# Side-chain replacements in a minibinder for a fungal phosphoglycerate mutase

The target is 2,3-diphosphoglycerate-dependent phosphoglycerate mutase from Puccinia graminis f. sp. tritici.

Target sequence: MNTGETHAQIVLMRHGESEANEKRLFSWPAVPLTKKGCDEVESAATTLKGHRIAFDRAYTSGFKRAQDSLTITLETLGYAKSNIPIKKAPELNTRTFGEWTGRPYAEARATLGSENVNHWFGIDYKIFPDVPPRGGETLEDCDKRAQAYYTQEIHRKVLAGEKILVVASRNPI

Starting binder: MSLESLIRPLLAGVVRAFRVYRPVPSDDDGRLIEIEFSAKDSPGKRVRVIIMPNKSMSPEERRRLIDFLEREIERVRREQER

Folding the sequences together gives this model.
């Protein structure tokens, strides 16, 4: 065990299942969590509590599903509303799907081909070429804005030894 | 849309600043993946990066994520050597 040493810490945590995920629709900014999604987040937060992981500051995206997941996490960990600073950063949003927002995955697959749509959910854009939907972003665009945000807003807190929670992005699929 | 796409830019920021890596996936219960870094200026000062999925990952999912993290750390290191 690394007892007695001072650590800065960054925890990266997924938002819970949303109604768009459940219905296999491309997500929109205000899509709510499902009951299962809320339960998933509570379970993850309980695991953090069991490991005695605590936080000085939290960041989340501009999307409701991530913000609500952060709220559930902090409540489960026993934080009052104003115990720690919270920053809602659109720069940490997941990629957007433009014209496909709110529409079924199946419709996009029928129109564009399953292989092309599958690349939108891939984890490595260097292996899977990413042609963004009209009005949407590439994964590289998302990476650039999130990297800039880390450099400009988060990095100094890490250097100061803060324990940071970031609640954003993906259910498993 | 994936956790990994958000991991890449945040991890790159850490890797650029701390450049000493001890990747230690220390999670015994399958819920956490932990990577530990040391500060260049203060080697006793540590940064823990913890990836917390909503539920336990299968061994295959965990291996794929660890492989991805290792590739990204190495990629950023090579970029800094140029």
């Amino acid at each position: 065990m690394n007892t007695g040493e001072t650590h800065a810490q960054i925890v990266l945590m997924r938002h819970g299942e949303s109604e768009a995920n459940e219905k296999r629709l491309f997500s929109w900014p205000a899509v709510p969590l499902t009951k299962k999604g809320c339960d998933e987040v509570e379970s993850a937060a309980t695991t953090l509590k069991g490991h005695r992981i605590a936080f000085d500051r939290a960041y989340t995206s501009g999307f409701k599903r991530a913000q609500d997941s952060l709220t559930i996490t902090l409540e489960t960990l026993g934080y009052a509303k104003s115990n720690i600073p919270i920053k809602k950063a659109p720069e940490l949003n997941t990629r957007t799907f433009g014209e496909w927002t709110g529409r079924p995955y199946a419709e996009a697959r029928a129109t564009l081909g399953s292989e092309n749509v599958n690349h939108w959910f891939g984890i490595d854009y260097k292996i899977f070429p990413d042609v963004p939907p009209r009005g949407g972003e590439t994964l590289e665009d998302c990476d650039k804005r999130a990297q800039a945000y880390y450099t400009q807003e988060i990095h100094r807190k890490v250097l100061a030894g803060e324990k940071i929670l970031v609640v954003a992005s993906r259910n498993p699929i | 849309m994936s956790l990994e796409s958000l991991i890449r830019p945040l991890l790159a920021g850490v890797v650029r600043a701390f450049r000493v890596y001890r990747p230690v996936p220390s999670d015994d219960d399958g819920r956490l993946i932990e990577i530990e870094f040391s500060a260049k200026d203060s080697p006793g000062k540590r940064v823990r990066v913890i990836i917390m999925p909503n539920k336990s990952m299968s061994p295959e999912e965990r291996r794929r994520l660890i492989d991805f993290l290792e590739r990204e750390i190495e990629r950023v290191r090579r970029e800094q050597e140029r």

All structures and binding outcomes here are in silico predictions, not measurements.

## Helix 1 and the neighbouring strands

Step 1 makes the replacements R8Q and E36Q, which, according to the structural model, decrease binding. In helix 1, binder Arg8 forms a salt bridge with target Asp143, lies against Tyr125 and hydrogen-bonds to the Ile123 backbone. Gln8 trades all this for a hydrogen bond to target Gln147. On strand 3, Gln36 loses the glutamate's hydrogen bond to target His7, and the pose shifts. Removing either charge could be responsible, and the starting design remains the incumbent.

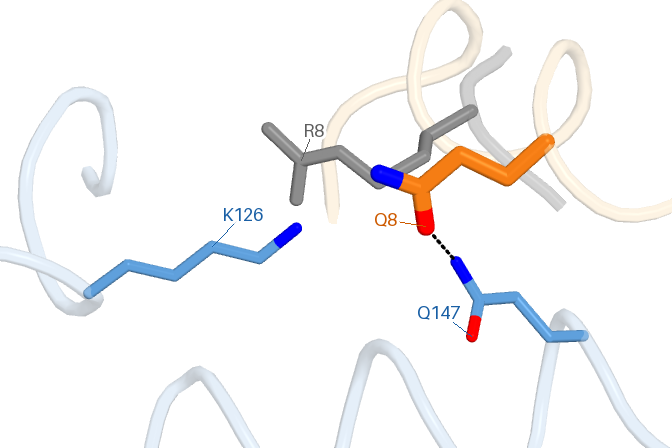
R8Q near target Lys126 and Gln147, with the old binder laid onto the new pose, the old side chain gray, the new one orange and target residues blue. Dashes in these pictures mark polar contacts in a single prediction; only those that persist from model to model count as bonds in the text.

Step 2 introduces P9R and F18M, and carrying them the binder is probably weaker than the incumbent. Binder Pro9 nestles against target Asp143, Ala146 and Gln147, whereas the long Arg9 only grazes Gln147 and Tyr150. On strand 1, Met18 loses the phenylalanine's hold on target Val158 and Leu159. Both positions give up packing, and neither replacement is kept.

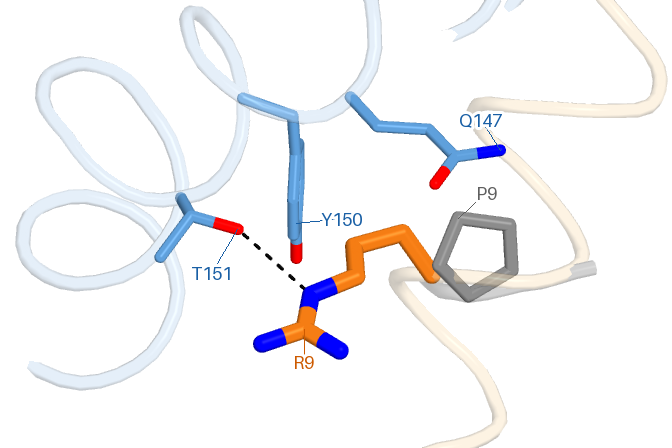
P9R near target Gln147, Tyr150 and Thr151, with the old binder laid onto the new pose.

In step 3, the L6M and I51H changes seem to hurt predicted binding badly. Binder Met6 touches target Ala168, just as the leucine does. On strand 4, however, Ile51 rests against target Leu12, which His51 hardly reaches. A polar ring may suit this greasy surface poorly, though the methionine could share the blame. The pair is discarded.

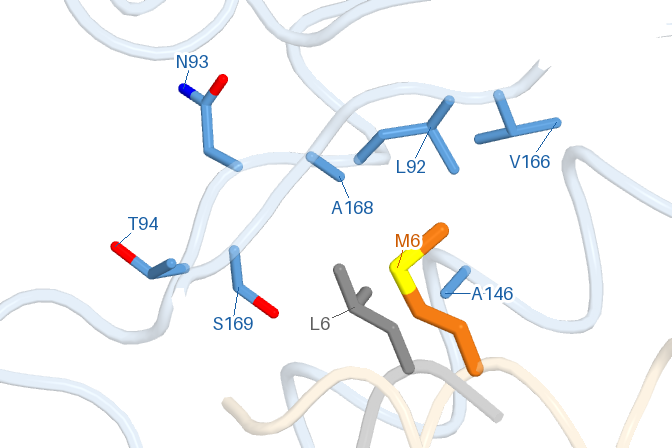
L6M beside target Leu92, Ala146, Val166 and Ala168.

## Helices 1 and 2

Step 4 tests P9K and F68V, which make the modelled interaction weaker relative to the incumbent. Binder Lys9 retains target Asp143 but lets go of Ala146 and Gln147. In helix 2, the smaller Val68 loses the phenylalanine's contact with target Ile123. A long basic residue at position 9 again fits less snugly than proline, though again alongside another loss. Both are dropped.

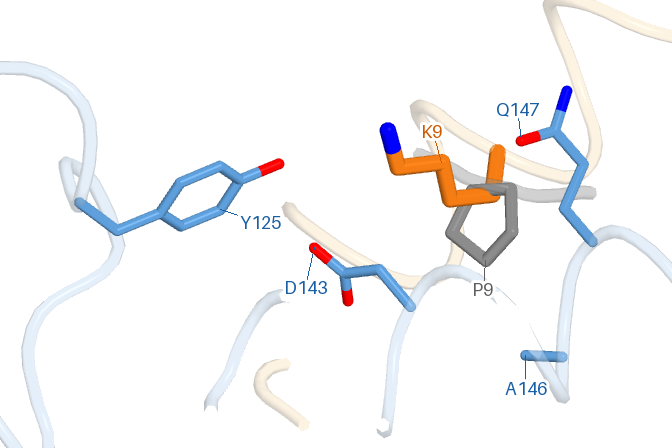
P9K beside target Tyr125, Asp143, Ala146 and Gln147.

If L10Y and R71L are engineered into the binder, as in step 5, the target is expected to find it a looser partner. Binder Tyr10 keeps the leucine's contact with target Tyr150 and adds packing and a hydrogen bond with His155. Leu71, in helix 2, cannot form the arginine's salt bridge with target Asp124. That loss may outweigh the gain, or the tyrosine may itself be unfavorable. The incumbent stands.

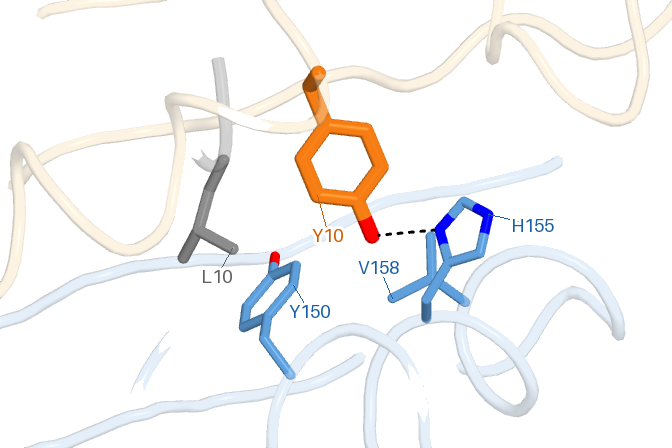
L10Y near target Tyr150, His155 and Val158, with the old binder laid onto the new pose.

## Strand 4 and its flanking loops

Step 6 brings N54E and V76L, and predicted affinity comes out flat. In the loop after strand 4, binder Asn54 hydrogen-bonds to the backbone of target His15. Glu54 instead forms salt bridges with target Arg14 and Arg170, but sits close to the like-charged Glu40, so attraction and repulsion may cancel. Position 76, in helix 2, has no lasting target contact with either residue. Neither replacement is adopted.

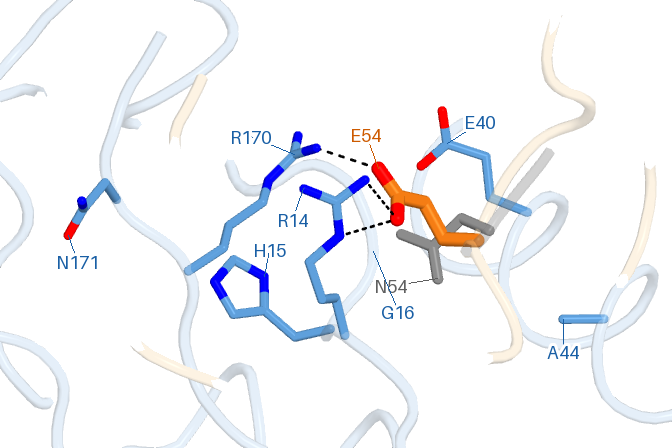
N54E among target Arg14, His15, Glu40 and Arg170.

Step 7 makes V47L and I73L, which, according to the structural model, greatly increase binding. On strand 4, binder Val47 touches target Ala8 and Val158. Leu47 keeps both and extends to Gln9 and Ile10, plausibly filling hydrophobic space beside the paired strands of the two proteins. Position 73 stays off the target, so Leu47 is the likelier cause, although an effect of Leu73 through the binder's fold cannot be excluded. Both enter the new incumbent.

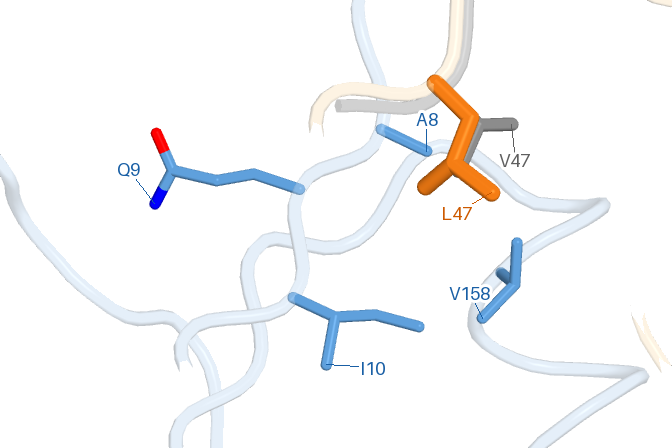
V47L against target Ala8, Gln9, Ile10 and Val158.

Carrying G13L and R48Q, the binder of step 8 is probably weaker than the incumbent. Binder Gln48 preserves the arginine's backbone pairing with target Ala8 and Ile10 and its hydrogen bond to Gln9. In helix 1, Leu13 presses on target Tyr150, Thr151 and His155, where glycine makes little contact. Meanwhile, binder Val14 loses target Tyr150 and Ala12 loses Gln147, suggesting that the added bulk displaces the helix. The pair is not kept.

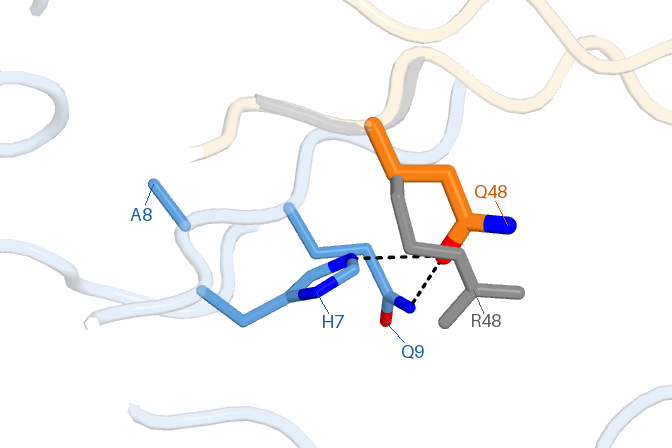
R48Q beside target His7, Ala8 and Gln9.

In step 9, the K45R and E61A changes seem to do nothing to predicted binding. In the loop before strand 4, binder Lys45 hydrogen-bonds to the backbone of target Leu159, while Arg45 finds no stable partner. Ala61, in helix 2, gives up only a glancing contact with target Ile173. Both contacts appear dispensable, and the incumbent is unchanged.

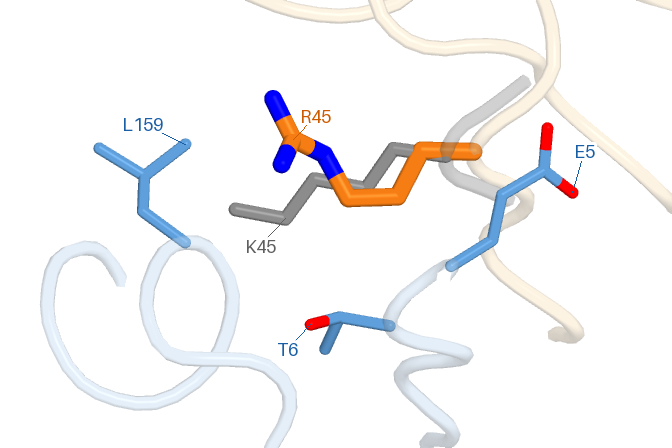
K45R near target Glu5, Thr6 and Leu159.

## The N-terminus, helix 1 and the sheet

Step 10 combines P9A and L10F, which make the modelled interaction stronger relative to the incumbent. Binder Ala9 still fits against target Ala146 and Gln147, though it gives up Asp143. Leu10 touches target Leu12 and Tyr150, and Phe10 adds Leu92, Ile154 and Val166. The ring appears to fill a hydrophobic pocket that the tyrosine of step 5, with its polar hydroxyl, does not enter in that earlier design. Alanine may also help the helix settle, so the credit cannot be divided. Both are carried forward.

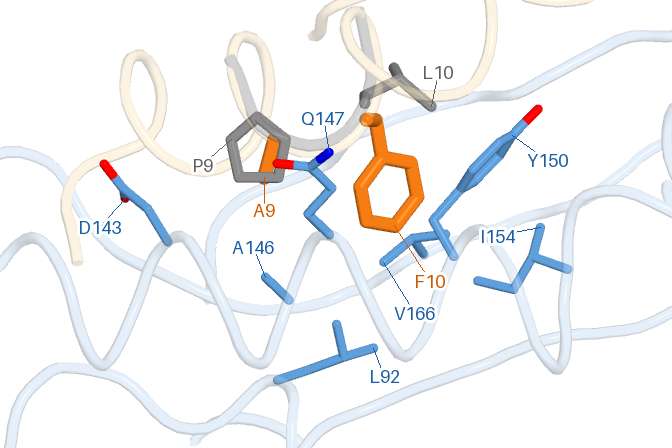
L10F and P9A among target Leu92, Ala146, Gln147, Tyr150, Ile154 and Val166.

With L3Y and F10L engineered in at step 11, the target is expected to find the binder a looser partner. Near the start of helix 1, binder Tyr3 turns slight contacts into packing on target Leu12, Met13 and Arg14, with a hydrogen bond to the Leu12 backbone. Leu10 touches target Ile10, Leu12 and Tyr150 but loses Leu92, Ile154 and Val166. This supports a role for the phenylalanine, although Tyr3 may carry its own cost. The incumbent keeps Leu3 and Phe10.

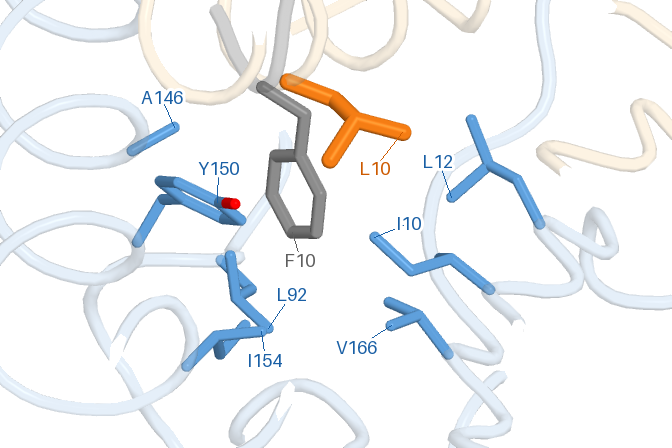
F10L among target Ile10, Leu12, Leu92, Tyr150, Ile154 and Val166.

For step 12, with S2E and N54W, the affinity prediction reads level. Binder Ser2 only brushes the target, whereas Glu2 makes a backbone hydrogen bond with target Ser169 and touches Asn171. In the incumbent, binder Asn54 now hydrogen-bonds to target Arg14 and Glu40, while Trp54 merely lies against Arg14. Gain and loss may balance, or both sites may matter little. Neither is retained.

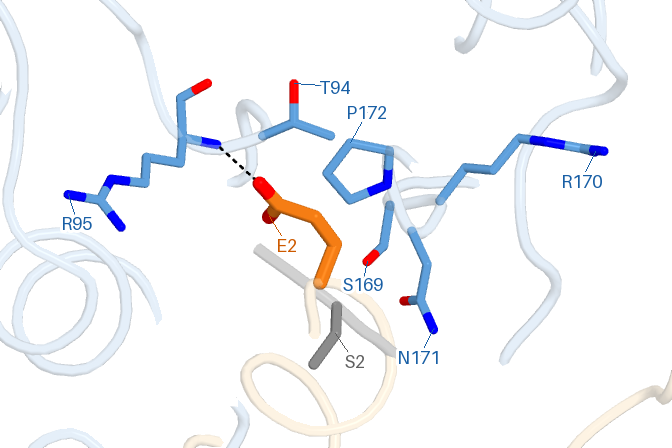
S2E near target Ser169, Arg170, Asn171 and Pro172.

Step 13 makes V14L and R48K, which, according to the structural model, leave binding essentially unaffected. Binder Leu14 rests on target Tyr150 as valine does. Lys48 loses the hydrogen bond to target Gln9 but keeps the backbone pairing with Ala8 and Ile10, suggesting that the main chain does most of the work here. The incumbent stays.

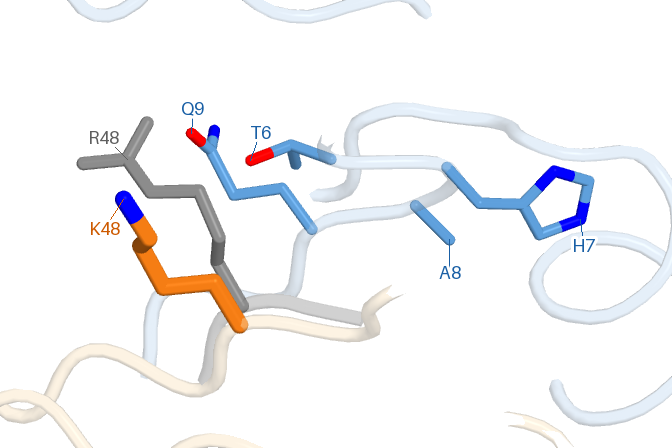
R48K beside target Thr6, His7, Ala8 and Gln9.

Carrying L3H and F18L, the binder of step 14 is probably much weaker than the incumbent. Binder His3 gains packing on target Leu12, Met13 and Arg14 and a backbone hydrogen bond with Asn171. Leu18, like Met18 earlier, fails to hold target Val158 and Leu159, which seem to need the aromatic ring's reach. A polar ring at position 3 also features in step 11, so either replacement could contribute. Both are discarded.

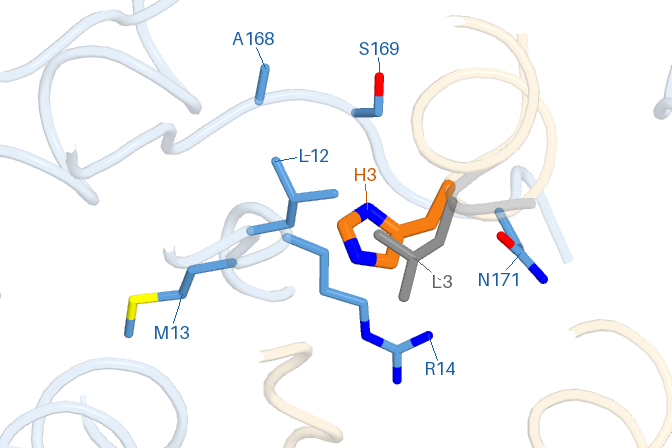
L3H beside target Leu12, Met13, Arg14 and Asn171.

In step 15, the G13A and V14A changes seem to hurt predicted binding. Both binder alanines touch target Tyr150, but Phe10 loses target Leu12, Leu92 and Ile154. Adding a methyl at position 13 or trimming position 14 may reseat the helix and draw the ring out of its pocket. The incumbent keeps Gly13 and Val14.

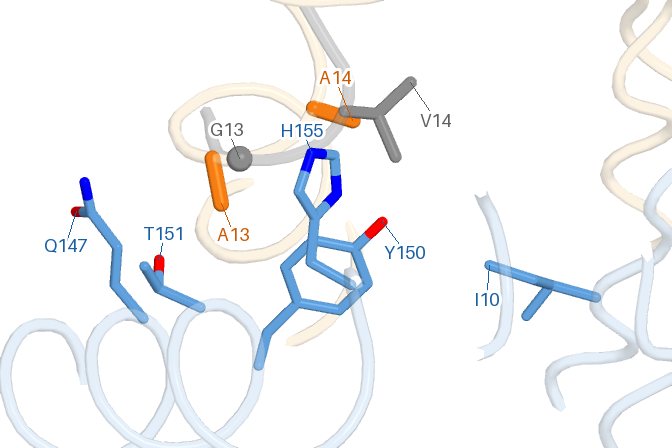
G13A and V14A near target Gln147, Tyr150, Thr151 and His155.

Step 16 tests S2Q and L32E, which make the modelled interaction neither stronger nor weaker relative to the incumbent. Binder Gln2 only skims target Thr94 and the Ser169 to Pro172 loop. On strand 3, Glu32 keeps the leucine's packing on target His51 and adds a hydrogen bond to it. Both sites seem tolerant of polar side chains, and neither replacement is adopted.

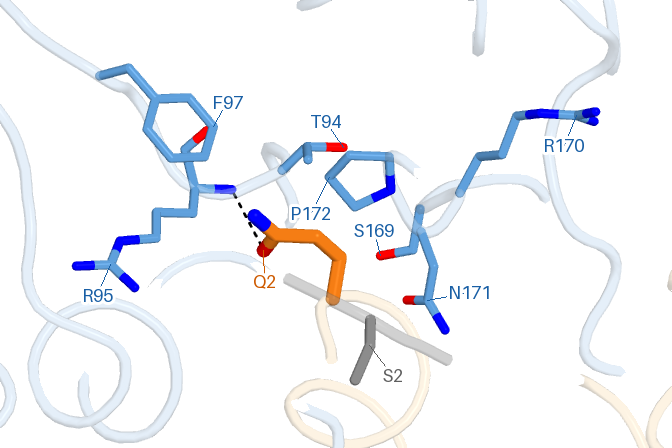
S2Q near target Thr94, Ser169, Arg170, Asn171 and Pro172.

## The whole interface

The best design overall comes from step 10 and carries P9A, L10F, V47L and I73L. It is predicted to bind far better than the starting design, with a confidently modelled interface.

Final binder: MSLESLIRAFLAGVVRAFRVYRPVPSDDDGRLIEIEFSAKDSPGKRLRVIIMPNKSMSPEERRRLIDFLERELERVRREQER

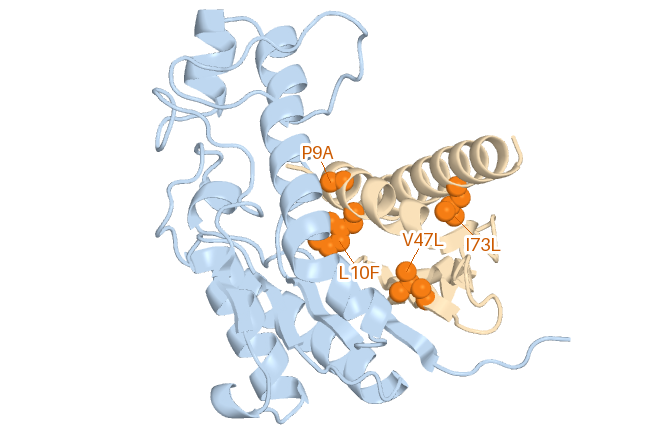
The final complex, with the target pale blue, the binder pale orange and the side chains that differ from the start as orange spheres.

The predictions favor a binder whose strand 4 pairs, through the backbone of positions 46, 48, 50 and 52, with target Ala8, Ile10 and Leu12. Hydrophobic side chains reinforce this pairing: binder Leu47 against target Ile10 and Val158, Ile50 against Val11, and Met52 against Met13, Ala44, Thr47 and Leu48. They also favor phenylalanine at binder position 10, in the pocket lined by target Leu12, Leu92, Tyr150, Ile154 and Val166, and at position 18, over target Val158 and Leu159. Along helix 1, they point to a compact residue at 9, glycine at 13, and valine or leucine at 14.

Because every replacement is tested in a pair, the cautions are tentative. The predictions disfavor long basic residues at binder position 9, added bulk at 13, polar rings at 3 or 51, and loss of the aromatic ring at 10 or 18. Extra polar contacts from positions 2, 32 and 54 bring no clear predicted gain, whereas both improvements come with fuller hydrophobic packing.